Designing a nanobody against an Hpt domain-containing protein

The surface this nanobody covers is a mostly helical patch on an Hpt domain-containing protein from Sinomicrobium, where hydrophobic side chains lie among acidic and basic ones. All structures and binding effects here come from computed models of the complex, not from measurements.

Target sequence: MPYSLEKLEELSDGDRDFITSVVSVFVEETPADMKELEQAVQTGDFDAIYRHAHKIKPNVDLLGMEETTSLIRVLETKAKEHTDISGIKGMYAEVKEQIREVITELKTDFAL

Starting nanobody: EVKLVESGGGLVQPGGSLRLSCAASGGSFSLSRYGWYRQTPGKQRDLVADIDSDGDTKYGDSVKGRFTISRDNTKNTVYLQMNSLKPEDTAVYYCARGIPNFFSSRDLAYFYWGQGTQVTVSS

In silico complex, binder last:
Amino acid sequence: MPYSLEKLEELSDGDRDFITSVVSVFVEETPADMKELEQAVQTGDFDAIYRHAHKIKPNVDLLGMEETTSLIRVLETKAKEHTDISGIKGMYAEVKEQIREVITELKTDFAL
Amino acid sequence: EVKLVESGGGLVQPGGSLRLSCAASGGSFSLSRYGWYRQTPGKQRDLVADIDSDGDTKYGDSVKGRFTISRDNTKNTVYLQMNSLKPEDTAVYYCARGIPNFFSSRDLAYFYWGQGTQVTVSS
Repeated sequence: MPYSLEKLEELSDGDRDFITSVVSVFVEETPADMKELEQAVQTGDFDAIYRHAHKIKPNVDLLGMEETTSLIRVLETKAKEHTDISGIKGMYAEVKEQIREVITELKTDFAL
Repeated sequence: EVKLVESGGGLVQPGGSLRLSCAASGGSFSLSRYGWYRQTPGKQRDLVADIDSDGDTKYGDSVKGRFTISRDNTKNTVYLQMNSLKPEDTAVYYCARGIPNFFSSRDLAYFYWGQGTQVTVSS
């Protein structure tokens, strides 16, 4: 499963309005956050890469995206250290594809 | 069903103290963020204190140094210790529950609110 609702269910005792609201915001806002991260990666702006990765990380973690969260955490750490732009680009490409897949599935599963 | 019930409000003289409690039920207490907000008639709710799931706290400028937020995971309860109370602290105090560290342009930090408890600071 590319995502999990387990954390949202634990926070809300299974409240479907709460879960739907969080999913809706993720689908609506994350593409723009990813575009900002992409621009930062393309320009090699480590401080911007860190800021945008830091913003995205907890949101993907909330949706149970374990591999994506791990990639973003490493990407975030490299950006904070101002190192390894080549590694950051590779990890970003994986994160982008994983988030694209999850958004596609969330849109289908929640009729968005 | 997530529910929040505030208690401990009342009438107190300036310089006095009160301890507010917020009993939370439903959902995971330990994973949630909690806050205290207050509202006077005709104004928006103002942040008083906030405590994240990891115990990190934040306070409004007007209460810093006088109020302390805490949480007890064994009792599923959030507290607001209010010391050195002033007439300006008179308000309805609300407990709120939300998502730790969720970033969005919509205000989704807090999804659940209690009914409020009145605090009145007067001679």

Numbering runs sequentially along each chain, and residues are the binder's unless marked as the target's. CDR3 makes most of the starting contacts, while CDR1 and the N-terminus lie along target Glu10 to Asp13. Each design is built on the running best, initially this nanobody.

I99G+Y112R, applied to this binder, yields a far looser predicted binder. In CDR3, Ile99 rests against target Phe18 and Leu62, while Tyr112 touches target Phe18 and hydrogen-bonds to target Asp15. The variant cannot be placed reliably, but stripping hydrophobic cover from that phenylalanine is a plausible cause.

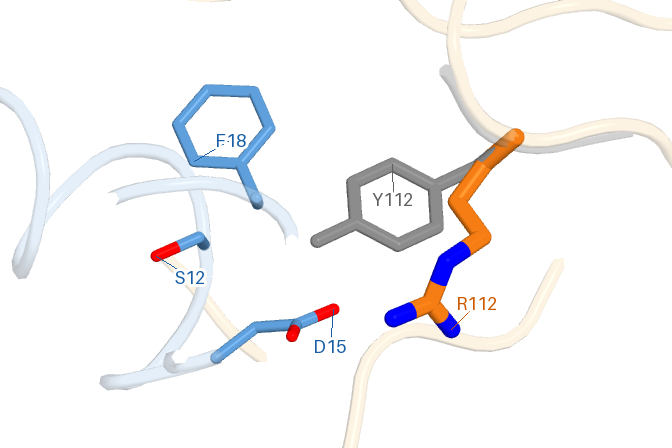
Y112R is overlaid on the earlier pose near target Ser12, Asp15 and Phe18, with the old side chain gray, the new one orange and target residues blue. Dashes in these pictures mark polar contacts in a single prediction; the description keeps to bonds found in a majority of the models.

If the binder takes on P100M+F103S+S105K, its engagement will likely be impaired. Originally, Pro100 meets target Leu11, Phe103 lies against target Lys55 and Pro58, and Ser105 hydrogen-bonds to target Glu29. The new pose is uncertain, so I can only suspect the loss of the aromatic ring or of those neighboring contacts.

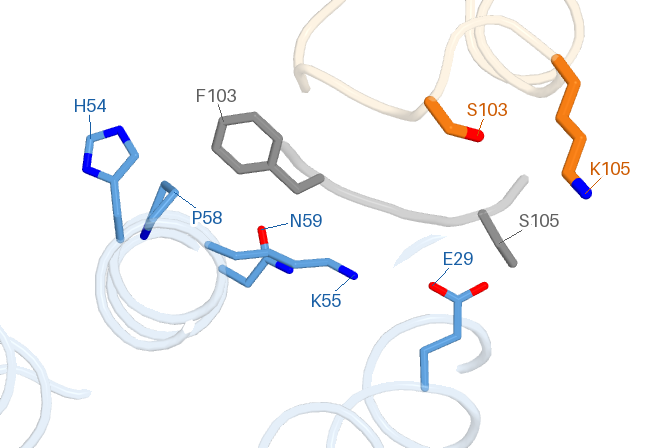
F103S+S105K is overlaid on the earlier pose near target Glu29, Lys55 and Pro58.

Modeling suggests that F102L+F103T+S105T loosens binding. Phe102 normally sits among target Val22, Val25, Asn59 and Leu62. No dependable pose emerges, though shrinking two adjacent aromatics presumably leaves less surface to press against the helices.

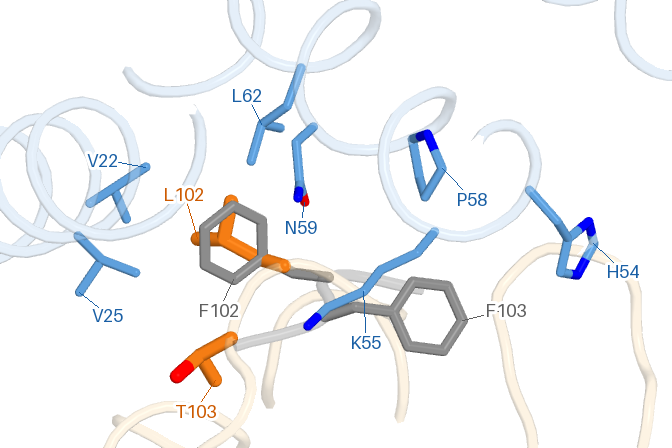
F102L+F103T is shown with target Val22, Val25, Lys55, Pro58 and Leu62.

For Y34F+A109R, the predicted effect on binding is favorable. Neither position 34 in CDR1 nor 109 in CDR3 holds a steady target contact before or after, although Leu31 gains packing against target Leu11. The benefit may be indirect, through loop positioning. Both mutations carry forward.

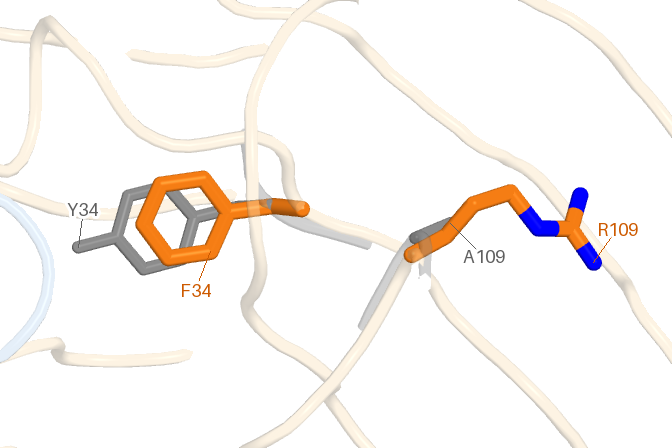
Y34F+A109R is shown with no target residue close enough to draw.

I99V+N101G+F111H yields a binder predicted to be tighter. Val99 keeps isoleucine's contacts with target Leu11, Phe18 and Leu62, and His111 stays on target Phe18. Gly101 only grazes target Pro58, where asparagine packed. Meanwhile Leu31 gains target Lys7, Pro100 eases off target Leu11, and Phe102 trades target Val22 and Val25 for His54 and Lys55. Glycine may let the loop resettle, but no mutation is isolated here. All three are kept.

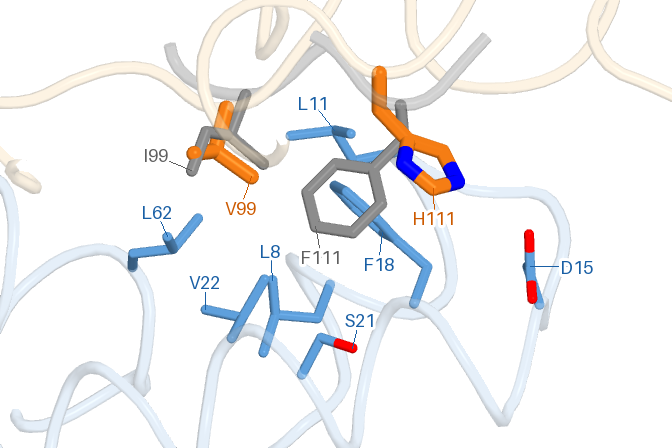
I99V+F111H is shown with target Leu11, Phe18 and Leu62.

With L31W+R97A, engagement will likely be impaired. Trp31 reaches the same target residues as leucine, Lys7 and Leu11, so its bulk finds no new partner. Ala97 loses arginine's light touch on target Leu11, and the Gly27 backbone loses its hydrogen bond to target Asp13. Either mutation could be disturbing CDR1.

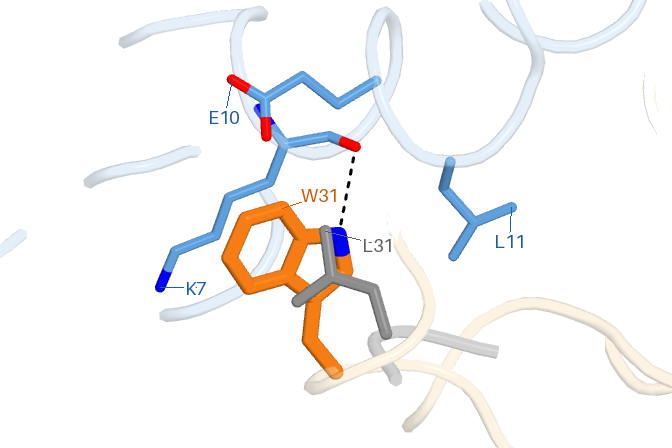
L31W is shown with target Lys7, Glu10 and Leu11.

The modeling suggests that G27D+Y112Q greatly loosens binding. Gly27 and Tyr112 hydrogen-bond to target Asp13 and Asp15, respectively, and the variant has no trustworthy pose. An added carboxylate may be repelled by this acidic loop, and glutamine may not reach as far as tyrosine.

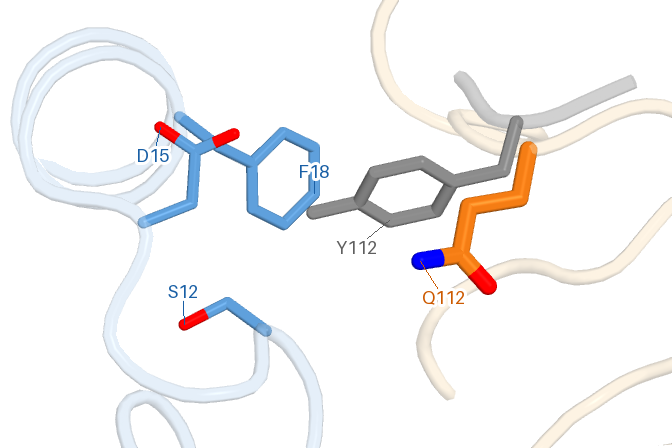
Y112Q is shown with target Ser12, Asp15 and Phe18.

F102D+H111K is evaluated next, and the computed call is strongly unfavorable. Phe102 contacts target His54, Lys55 and Pro58, with a backbone hydrogen bond to target Asn59, whereas Asp102 retains only the lysine. Lys111 still lies on target Phe18, so the lost ring at 102 is my main suspect.

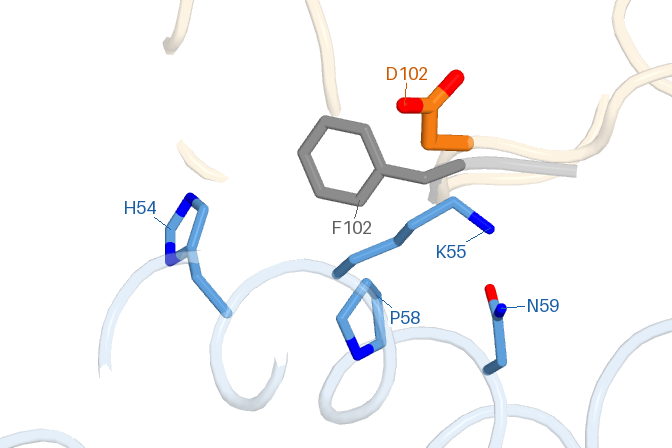
F102D is shown with target His54, Lys55, Pro58 and Asn59.

S104G+R106P+D107E, applied to CDR3, yields a tighter binder in the model. Gly104 gives up serine's hydrogen bonds to target Glu29, and positions 106 and 107 have no stable contact either way. Phe102, however, leaves target His54 and Lys55 for Val22, Val25 and Phe26, while Pro100 draws back from target Leu62. Glycine and proline may reshape the loop so that the ring finds more hydrophobic surroundings. This becomes the running best.

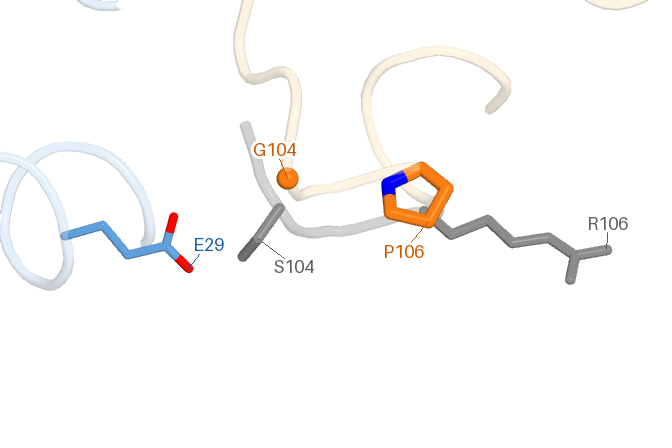
S104G+R106P is shown with target Glu29.

If the binder takes on G26A+G98P, its engagement will likely be severely impaired. Gly26 only brushes target Asp13, and Gly98 target Leu11, so their contacts explain little. The variant has no reliable pose. Perhaps one of these loops needs backbone angles that glycine permits.

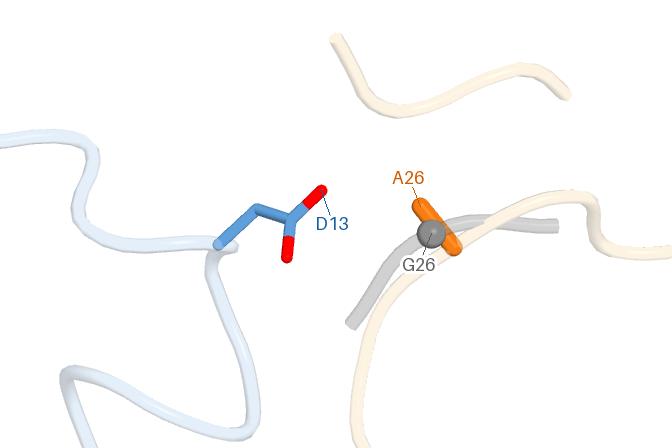
G26A is overlaid on the earlier pose near target Asp13.

The modeled complex suggests that G26Y+F102H+L108S sharply loosens binding. Leu108 covers target Phe18, Ser21, Val22 and Val25, but serine scarcely reaches the first of these. His102 leaves the hydrophobic patch for target Lys55 and Pro58, and Tyr26 finds no steady partner. The pose shifts and the N-terminal contacts go. New hydrogen bonds to target Glu10 and His54 apparently cannot make up for the lost packing.

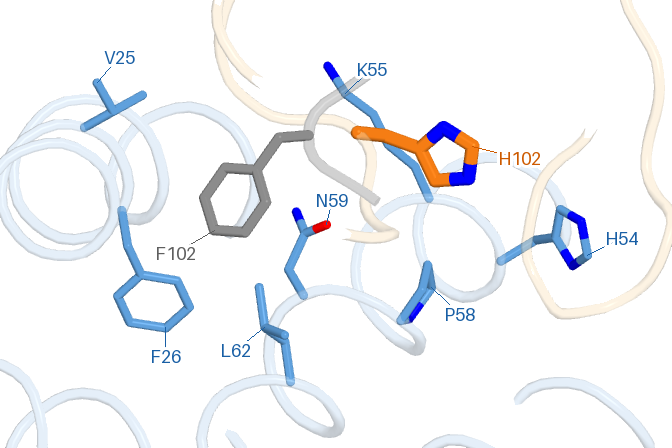
F102H is shown with target Val25, Phe26, Lys55, Pro58 and Asn59.

For K58N+P100D, the predicted call is favorable. Position 58 in CDR2 makes no steady contact with either side chain. Pro100 skims target Leu11 and Leu62, while Asp100 skims target Pro58, so the contacts do not explain the gain. Both mutations join the running best.

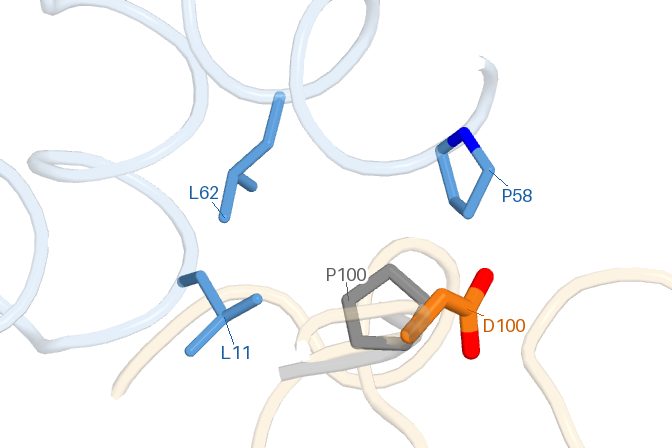
P100D is shown with target Leu11, Pro58 and Leu62.

D100E+G101L+L108K yields a much looser predicted binder. Glu100 stays peripheral, and Lys108 loses all of leucine's packing. In a shifted pose, Leu101 settles on target Val22 while Phe102 loses target Val22 and Val25. Charge at 108 probably suits this nonpolar surface poorly, and bulk at 101 may displace the ring.

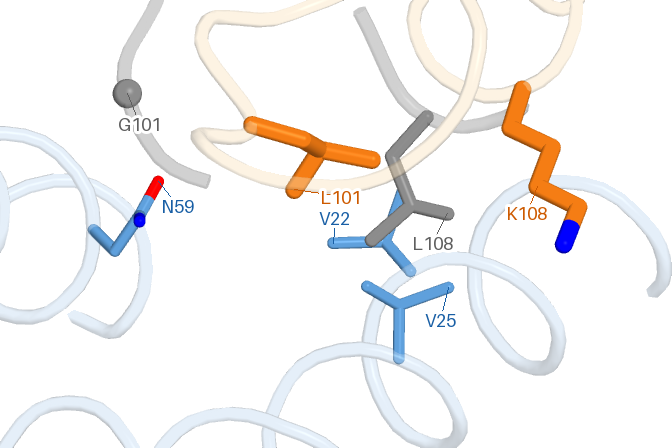
G101L+L108K is shown near target Val22, Val25 and Asn59, with the old binder overlaid on the new pose.

With G101E+H111R, engagement will likely be badly impaired. Arg111 keeps target Phe18 and adds a salt bridge to target Asp15, while Glu101 hardly meets target Asn59. However, Phe102 loses its backbone hydrogen bond to that asparagine, Leu31 loses target Leu11, and Phe103 moves from target Lys55 to Val25, Phe26 and Asn59. The rearrangement seems to cost more than the salt bridge returns.

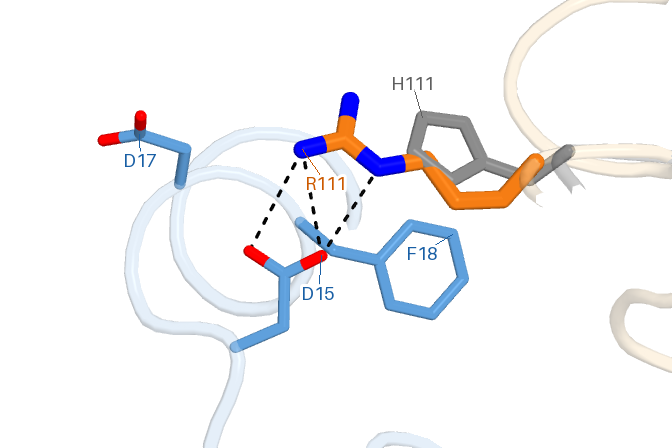
H111R is shown with target Asp15, Asp17 and Phe18.

The modeled complex suggests that F103I+S105N leaves binding about unchanged. Ile103 loses most of phenylalanine's contact with target Lys55 and Pro58, while Asn105 gains a hydrogen bond to target Glu29. The effects may cancel, or both may be small. The running best stays.

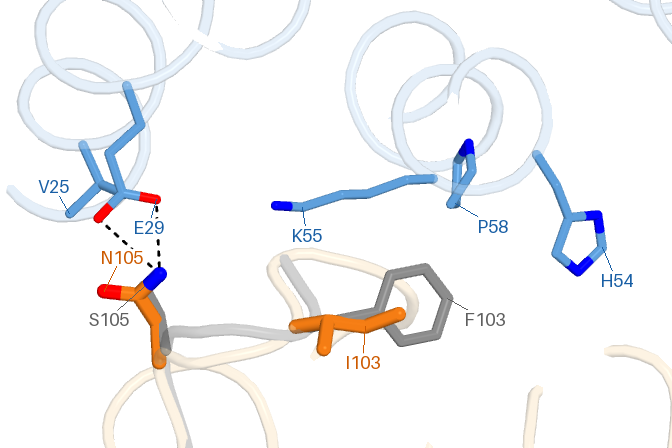
F103I+S105N is shown with target Glu29, Lys55 and Pro58.

On S28T+L31F+S105Y, the computed call is neutral. Thr28 adds a hydrogen bond to target Glu10, which Phe31 now also touches. Tyr105 lies against target Val25 and Glu29, hydrogen-bonding to the latter, but Phe103 loses target Pro58. Polar contacts may earn little here because they compete with water. These mutations are not kept.

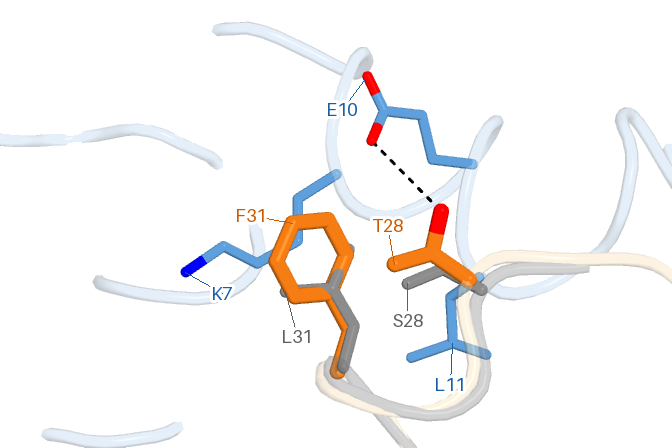
S28T+L31F is shown with target Lys7, Glu10 and Leu11.

G101D+F102R+Y112W yields a binder predicted to be far looser. Trp112 keeps the hydrogen bond to target Asp15 and adds packing on target Leu11, Ser12 and Phe18. Yet Asp101 only grazes target Asn59, and Arg102 only target Asn59 and Leu62, with Phe103 moving onto target Val25 and Phe26. Charges in place of the glycine and the ring probably outweigh anything tryptophan offers.

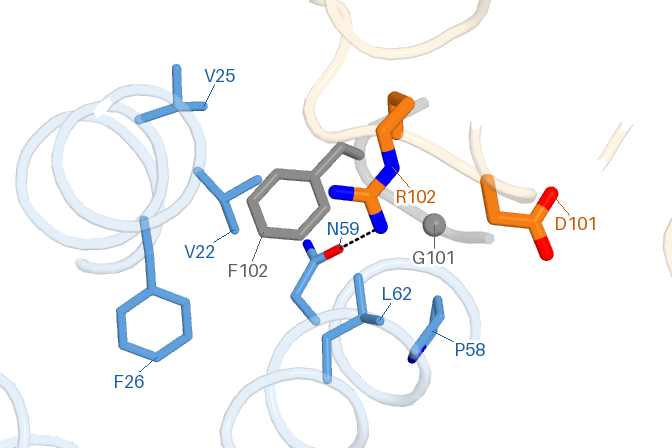
G101D+F102R is shown with target Val22, Val25, Phe26, Asn59 and Leu62.

The best design overall is Y34F+K58N+I99V+P100D+N101G+S104G+R106P+D107E+A109R+F111H, predicted to bind far better than the start and with a confidently modeled interface.

Final sequence: EVKLVESGGGLVQPGGSLRLSCAASGGSFSLSRFGWYRQTPGKQRDLVADIDSDGDTNYGDSVKGRFTISRDNTKNTVYLQMNSLKPEDTAVYYCARGVDGFFGSPELRYHYWGQGTQVTVSS

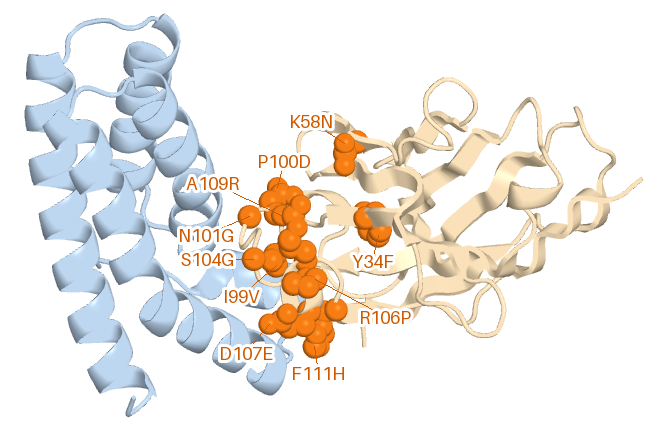
The final complex shows the target in pale blue and the binder in pale orange, with side chains that differ from the start as orange spheres.

The predictions favor hydrophobic CDR3 side chains on this target's helices: a branched aliphatic at 99 against target Leu11, Phe18 and Leu62, phenylalanine at 102 against target Val22, Val25, Phe26 and Leu62, and leucine at 108 spanning target Phe18 to Val25. Around them sit a ring at 111 on target Phe18, a hydrogen-bonding aromatic at 112 for target Asp15, and backbone hydrogen bonds to target Glu10, Asp13 and Asn59. Positions 28, 31, 103 and 105 accept some substitutions without a net gain.

Since the mutations come in groups, single-position preferences are inferences. Still, the models favor glycine at 26, 98 and 101, and their gains come largely with changes outside the main contacts, perhaps through loop shape. They argue against polar or charged replacements at 102 and 108, an acid at 27 beside the target's acidic loop, and any new contact gained at the cost of the central packing.